# Redesigning a minibinder against an OmpA-like domain

An arginine projected from a helix of the target, an OmpA-like domain-containing protein from Rhodospirillales, offering both a charged tip for hydrogen bonds and a long stem to pack against. Every complex described here was modelled, and every binding outcome was predicted from those models rather than measured.

Target sequence: MRVPFEPNQSALPTASTAGLDALIARLRKDDSLRVQLLAYADGDEDNANKARRLSLSRALAVRAYLIDKQIQSTRMDVRALGNRTKESPKDRVDVVLVSR

Starting binder, 93 residues: SLKAELVALLRAVQAVAGKPGQERAAHERLQKAQDFVRRYGRLISRSIIQDVNTLAIFYEPEPGQDPDEIELTPQMRKNIRRTARQALALAQQ

In silico complex, binder last:
């Protein structure tokens, strides 16, 4: 699942909450599932840490939503990847279900 | 005890995390917390290690940059405070 973000923003878009709620329902049904939050931000190579901080803030916004829905943070992996993506949109968080 | 040391380090981080003007202190305390979780990582929850490393990303200066020059947005500061509280709560369990 991909969560797109507006440029230079890390606020969780309301349009993504329906898809996140479906993913949360799957996590509730199956305790063996974990979630990876792979976060990206558009930026050039000269500002890699700035892009990484923005991507991290986006991952944490998605994480906060899941925590508010009572998913344990111990089931989540956060990866702030900054501008290290060739896929579009560059301003996004990929939410990936994985097995333990 | 290992738990008491981890709790003390995370309390020290929480005391400065997200606060304007405390970027150098946060950087230094997070370096100590990172060293600790690196040394004792097999005995520490993956979630705590992830939270420490997450916080450290916000406070890593660019090469040659003074830590006092790190700029954090209000939203980043909010996320930092939430993450620091969460790491401490997990360590206290």
């Amino acid at each position: 699942m991909r969560v797109p973000f507006e440029p230079n923003q890390s606020a969780l878009p309301t349009a993504s909450t329906a898809g996140l709620d479906a993913l949360i329902a799957r996590l509730r049904k199956d305790d063996s599932l974990r979630v990876q939050l792979l976060a990206y931000a558009d930026g050039d190579e000269d500002n890699a840490n700035k892009a990484r901080r923005l991507s991290l803030s986006r991952a944490l916004a998605v994480r906060a939503y899941l925590i508010d829905k009572q998913i344990q943070s111990t089931r989540m992996d956060v990866r702030a990847l900054g501008n290290r993506t060739k896929e579009s949109p560059k301003d996004r968080v990929d939410v990936v279900l994985v097995s333990r | 005890s290992l738990k008491a040391e981890l709790v003390a380090l995370l309390r020290a981080v929480q005391a400065v995390a997200g606060k304007p003007g405390q970027e150098r202190a946060a950087h230094e305390r997070l370096q100590k917390a990172q060293d600790f979780v690196r040394r004792y990582g097999r005995l520490i929850s993956r979630s705590i290690i992830q939270d420490v490393n997450t916080l450290a990303i916000f406070y890593e200066p660019e090469p040659g940059q003074d830590p006092d020059e790190i700029e954090l947005t209000p939203q980043m500061r909010k996320n930092i405070r939430r993450t620091a509280r969460q790491a401490l709560a997990l360590a206290q369990q």

That arginine, target R53, met F58 on binder helix 3, M76 on binder helix 4 and the backbone of the loop between them. Helix 3 also lay across target L56 and L60 and reached the strand formed by target M76 to V78. Each variant was made from the best design so far, the incumbent, and compared with it.

## I57W

The predicted effect of I57W on binding was a decrease. On binder helix 3, isoleucine and tryptophan both rested against target R52 and L56. The indole found no new partner, so its bulk may simply have fitted less well.

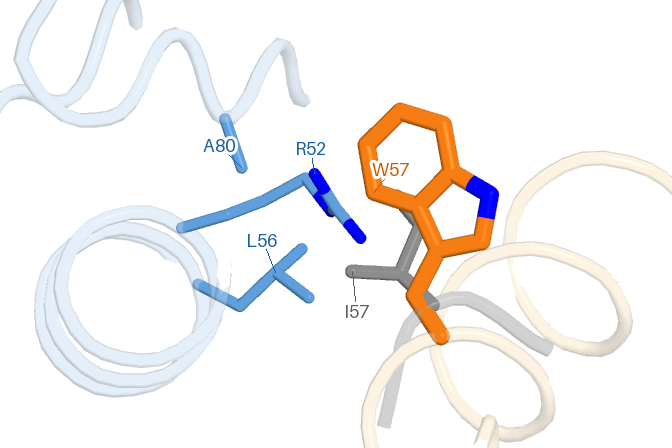
I57W beside target R52 and L56, with the old side chain gray, the new one orange and target residues blue. The close-ups each come from a single predicted structure, whose polar contacts are dashed; a bond that most other predictions lack is treated as absent in the text.

## Q75Y/Q86E

With Q75Y/Q86E introduced into helix 4, the computed verdict was essentially no change. Tyrosine replaced the glutamine's hydrogen bonds to target S10 with simple packing, while E86 gained a salt bridge to target R63 and a hydrogen bond to target S73. Loss and gain may have cancelled, or neither mattered much.

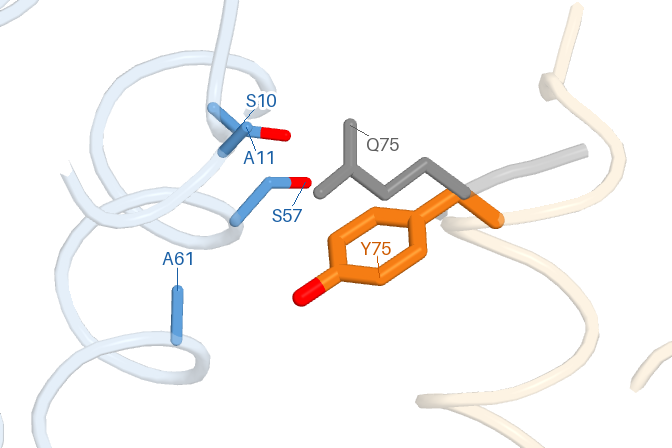
Q75Y with target S10, A11, S57 and A61.

## I57W/E60A

I57W/E60A gave what was predicted to be a poorer binder than the incumbent. The tryptophan kept target R52 but lost L56. In the loop, A60 retained the backbone hydrogen bond to target R53 and added one to N49. Since I57W had already lost ground alone, the alanine need not have contributed.

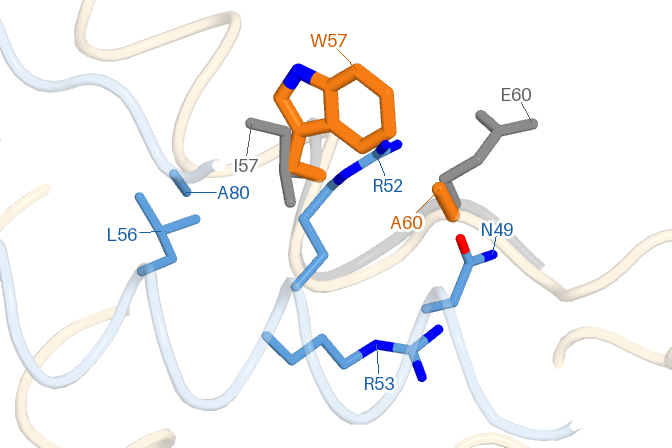
I57W/E60A with target N49, R52, R53 and L56.

## P61W

Modelled binding after P61W was on par with the incumbent's. Both side chains only grazed target N49 and R53, suggesting that this loop position had room for a large ring but little use for it.

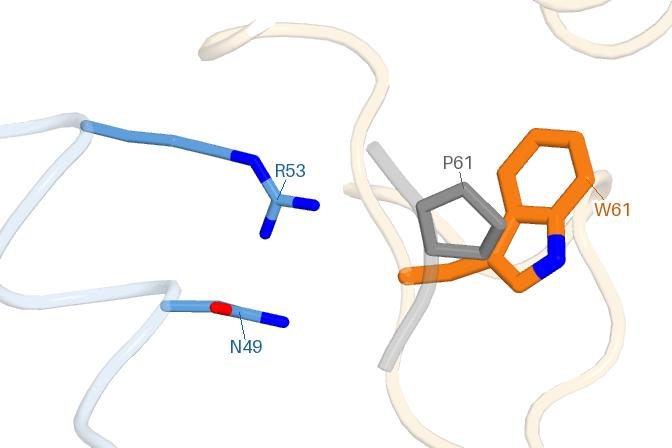
P61W near target N49 and R53.

## L72D/Q86V

For L72D/Q86V, the predicted change in binding was negligible. The loop aspartate gave up leucine's faint contact with target R53, and V86 remained as peripheral as the glutamine. Nearby, binder I70 settled against target R53, binder E71 paired with target K50, binder M76 shifted from target R53 to L54, and binder F58 left target L60. These exchanges apparently balanced out.

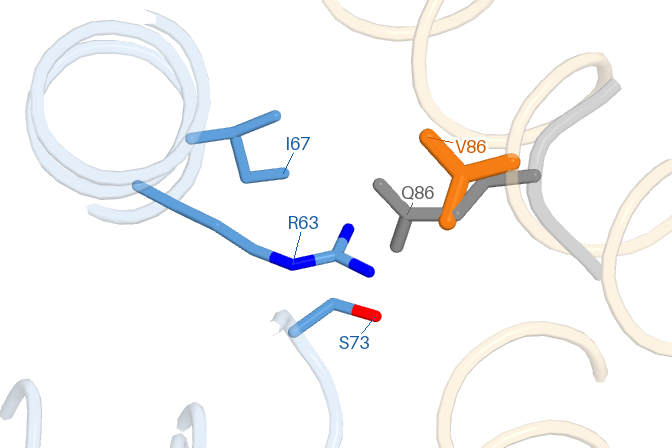
Q86V with target R63, I67 and S73.

## F58M

When F58M was introduced, predicted binding stayed about the same. Methionine preserved the ring's packing against target R53 and L56, though the contact with L60 and the backbone hydrogen bond to R53 disappeared. Binder E62 picked up target N47. A flexible hydrophobe seemed an adequate substitute, and the starting design remained the incumbent.

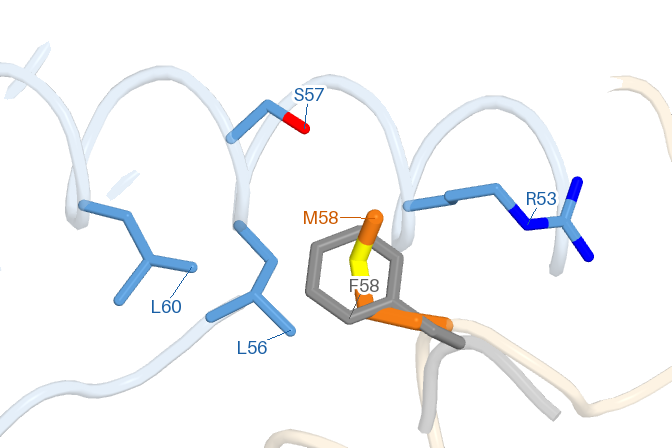
F58M with target R53, L56, S57 and L60.

## R46P/I48V

R46P/I48V yielded a binder expected to outperform the incumbent, and both substitutions were carried forward. On helix 3, R46 had formed a salt bridge with target D77 while sitting close to the positive target R34. Proline did neither, and position 48 had no lasting target contact before or after. Relief of repulsion was one plausible cause, and proline's fit near the start of a helix another, but the valine's share could not be separated.

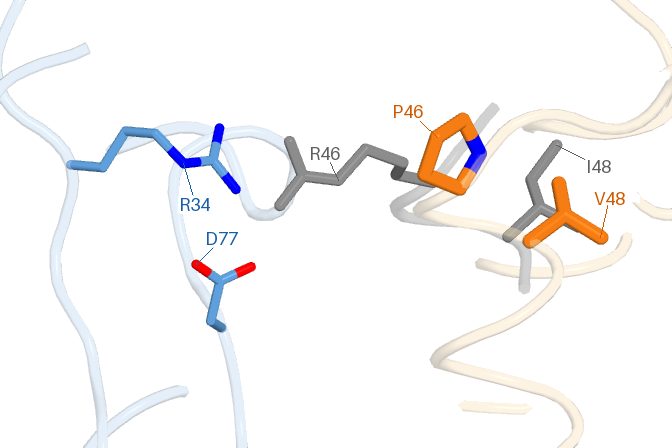
R46P/I48V with target R34 and D77.

## E60F/Q75K

Predicted binding after E60F/Q75K was far worse than that of the new incumbent. F60 kept the backbone hydrogen bond to target R53, whereas K75 lost the hydrogen bonds to target S10 and merely brushed it. Removing an acid and adding a base may have been costly opposite a target helix bearing K50, R52 and R53.

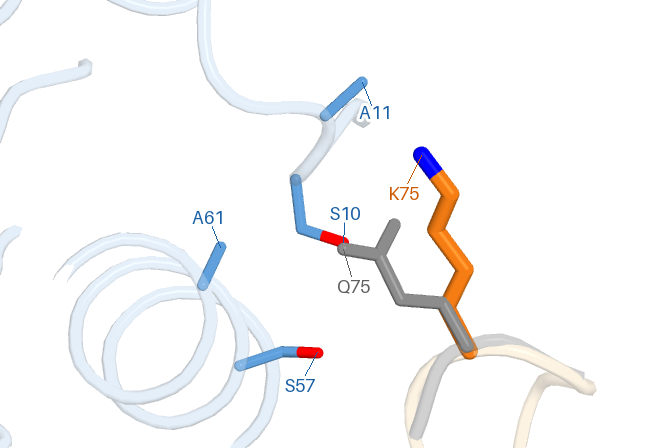
Q75K with target S10, A11, S57 and A61.

## M76H

The computed result of M76H in the binder was a drop in binding. Methionine had lain against target R53 and S57, while histidine offered only a hydrogen bond to S57. Binder I57 gained a backbone hydrogen bond to target R53, but binder F58 lost its packing there, and binder N79 its bond to target S57. The spot appeared to prefer a pliable nonpolar chain to a polar ring.

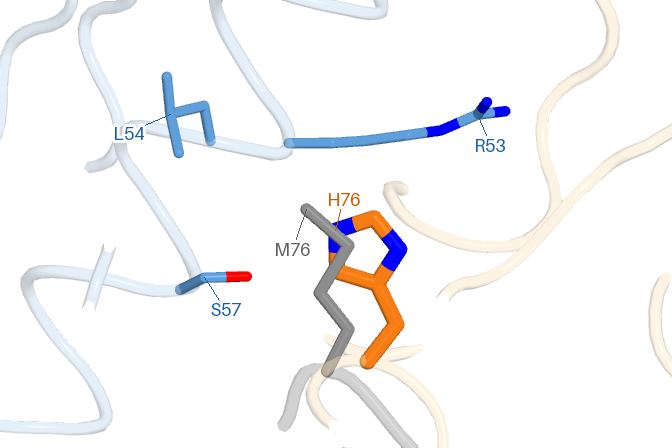
Binder M76H with target R53, L54 and S57.

## Q50M/E62N

With Q50M/E62N in place, the prediction was impaired binding. The amide of binder Q50 had hydrogen-bonded to the backbone of target M76 and V78; methionine kept only the packing against D77. In the loop, the shorter N62 still bonded to target N49 but no longer to the K50 backbone. Either loss could have been responsible.

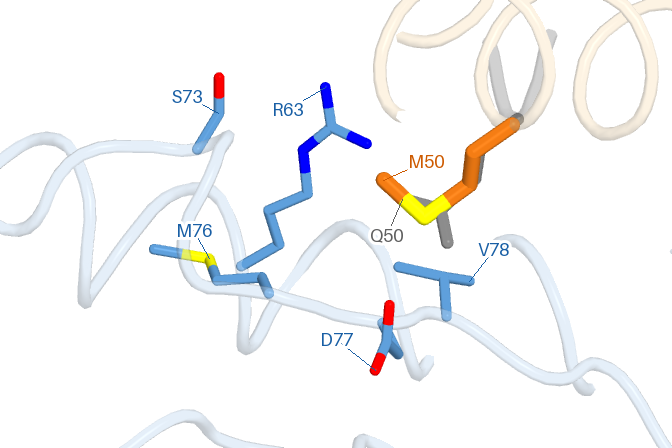
Q50M beside target M76, D77 and V78.

## Q75E

Q75E left the binder likely level with the incumbent in the models. Glutamate stayed against target S10 without the glutamine's hydrogen bonds. Those bonds were probably worth little, unless the added negative charge compensated.

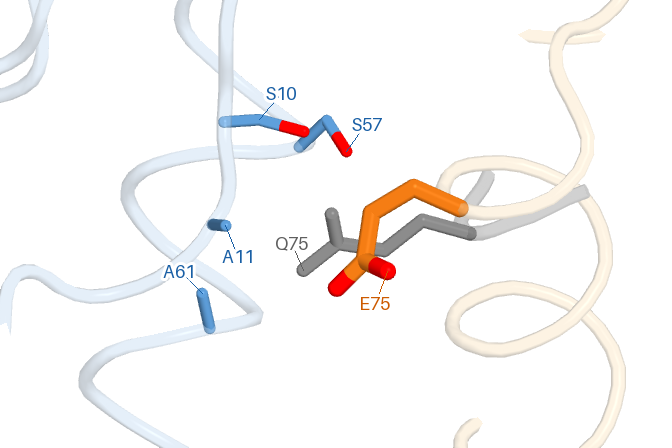
Q75E with target S10, A11, S57 and A61.

## F58I/E60V

Computed binding after F58I/E60V fell far below the incumbent's. Phenylalanine had spanned target R53, L56 and L60, but isoleucine covered only L56. Both new residues made backbone hydrogen bonds to target R53. Reduced packing, the lost acid and β-branching where helix 3 ran into the loop were all possible causes.

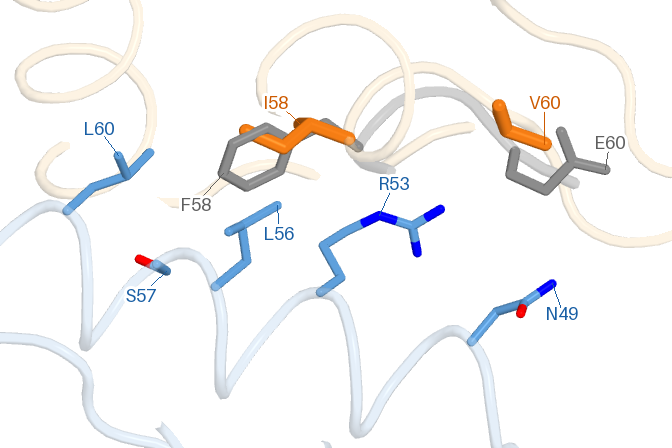
F58I/E60V with target N49, R53, L56 and L60.

## Q86R

For Q86R, the predicted change in binding was an increase, making this variant the incumbent. On helix 4, a hydrogen bond to target R63 gave way to two positive charges close together. Binder E62 gained a bond to the backbone of target A48, while binder Q50 lost its hold on the target strand. These contacts did not explain the improvement.

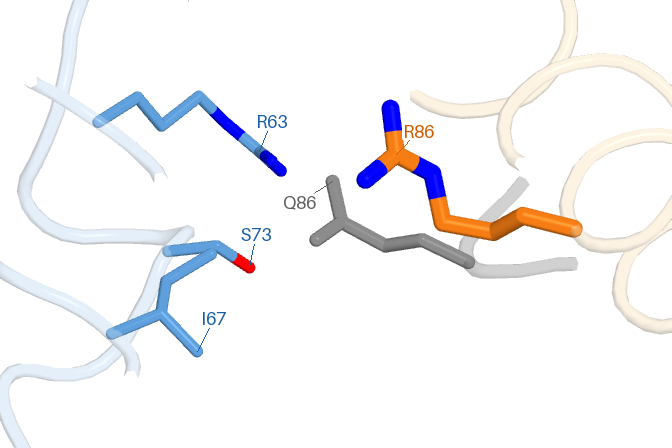
Q86R with target R63, I67 and S73.

## T54I/L72A

Once T54I/L72A was introduced, the modelled verdict was a severe impairment. On helix 3, isoleucine extended threonine's contact with target L56 to L60 and V78, while A72 lost leucine's light touch on target R53. Binder Q50 regained its strand hydrogen bonds and binder D51 paired with target R63, though binder E62 released target A48. The richer contacts left the result unexplained; crowding at 54 or a less supported loop at 72 was conceivable.

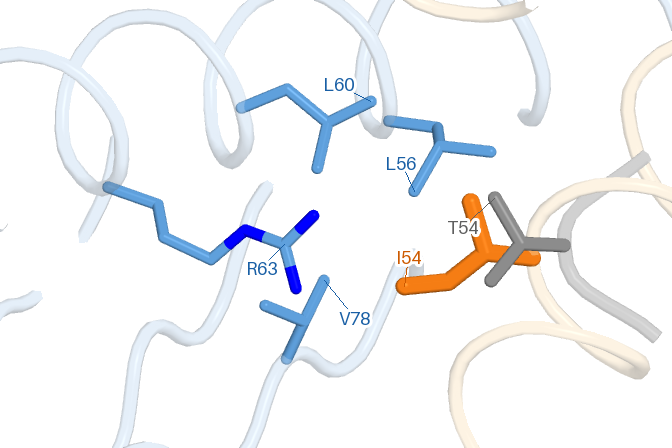
T54I with target L56, L60, R63 and V78.

## L72V/M76I

L72V/M76I produced a binder predicted to be far poorer than the incumbent. Binder M76 had rested on target R53 and L54, with binder L72 skimming that arginine. The variant could not be placed reliably on the target, so its contacts were unreadable. Shorter, β-branched side chains may have disturbed the junction of the loop and helix 4.

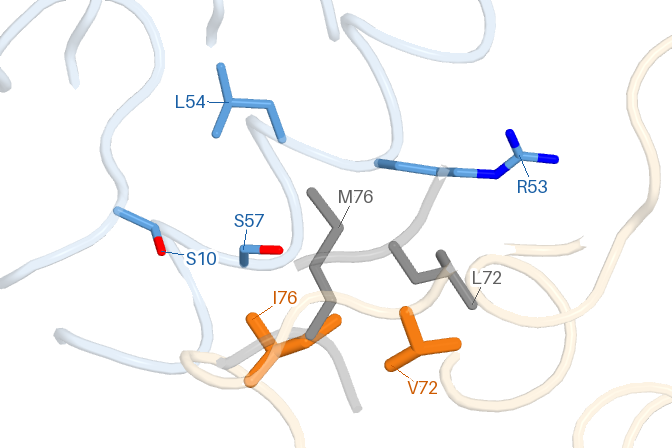
L72V/M76I with target S10, R53, L54 and S57.

## D66E/R86L

Predicted binding after D66E/R86L was better than the incumbent's, and both substitutions were kept. Loop position 66 made no persistent target contact with either acid. L86 only skirted target R63, I67 and S73, but it removed the positive charge beside R63. Binder S47 returned to target T74 and binder Q50 to target M76 and D77, while binder E62 let go of target A48. Charge relief could not be the whole account, since arginine had beaten neutral glutamine, and D66E was never tested alone.

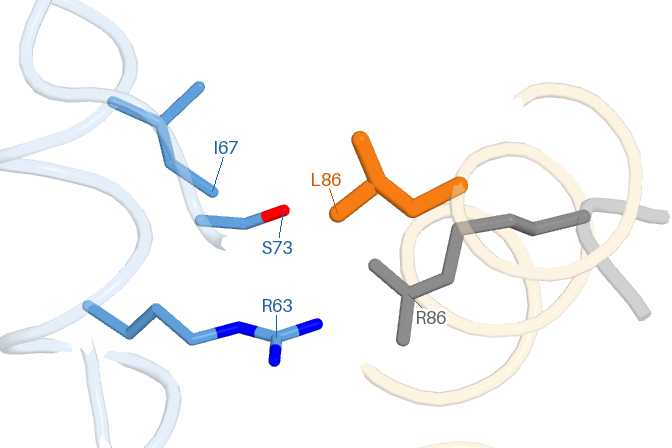
R86L with target R63, I67 and S73.

## R46P/I48V/D66E/Q86L

The best design overall carried these four substitutions. It was predicted to bind far better than the start, with a confidently modelled interface.

Final sequence: SLKAELVALLRAVQAVAGKPGQERAAHERLQKAQDFVRRYGRLISPSVIQDVNTLAIFYEPEPGQEPDEIELTPQMRKNIRRTARLALALAQQ

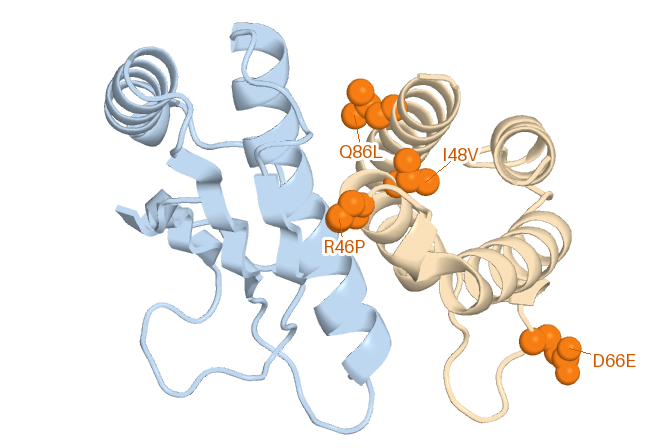
The final complex, with the target pale blue, the binder pale orange and side chains that differ from the start as orange spheres.

## What the target wanted

The predictions favored keeping the center of the interface and adjusting its margins. On the binder, T54, I57 and F58 covered the patch around target L56 and L60, while F58 and M76 flanked target R53. Phenylalanine or methionine served at 58, isoleucine beat tryptophan at 57, and flexible, nonpolar methionine was the best residue tried at 76.

Polar binder residues surrounded that center in the final model: Q50 bonded to the target strand, N79 to target S57, and the loop from E60 to E62 to target N49, K50 and R53. Binder D51 and R82 formed salt bridges with target R63 and D68, respectively. At the binder's margins, the favored combination was proline at 46, valine at 48, glutamate at 66 and leucine at 86.

The predictions disfavored variants that removed the acid at binder position 60, replaced Q50 and E62 together, or put isoleucine at 54, 58 or 76, although each of those warnings came from paired substitutions. Extra contacts alone were a poor guide to better predicted binding.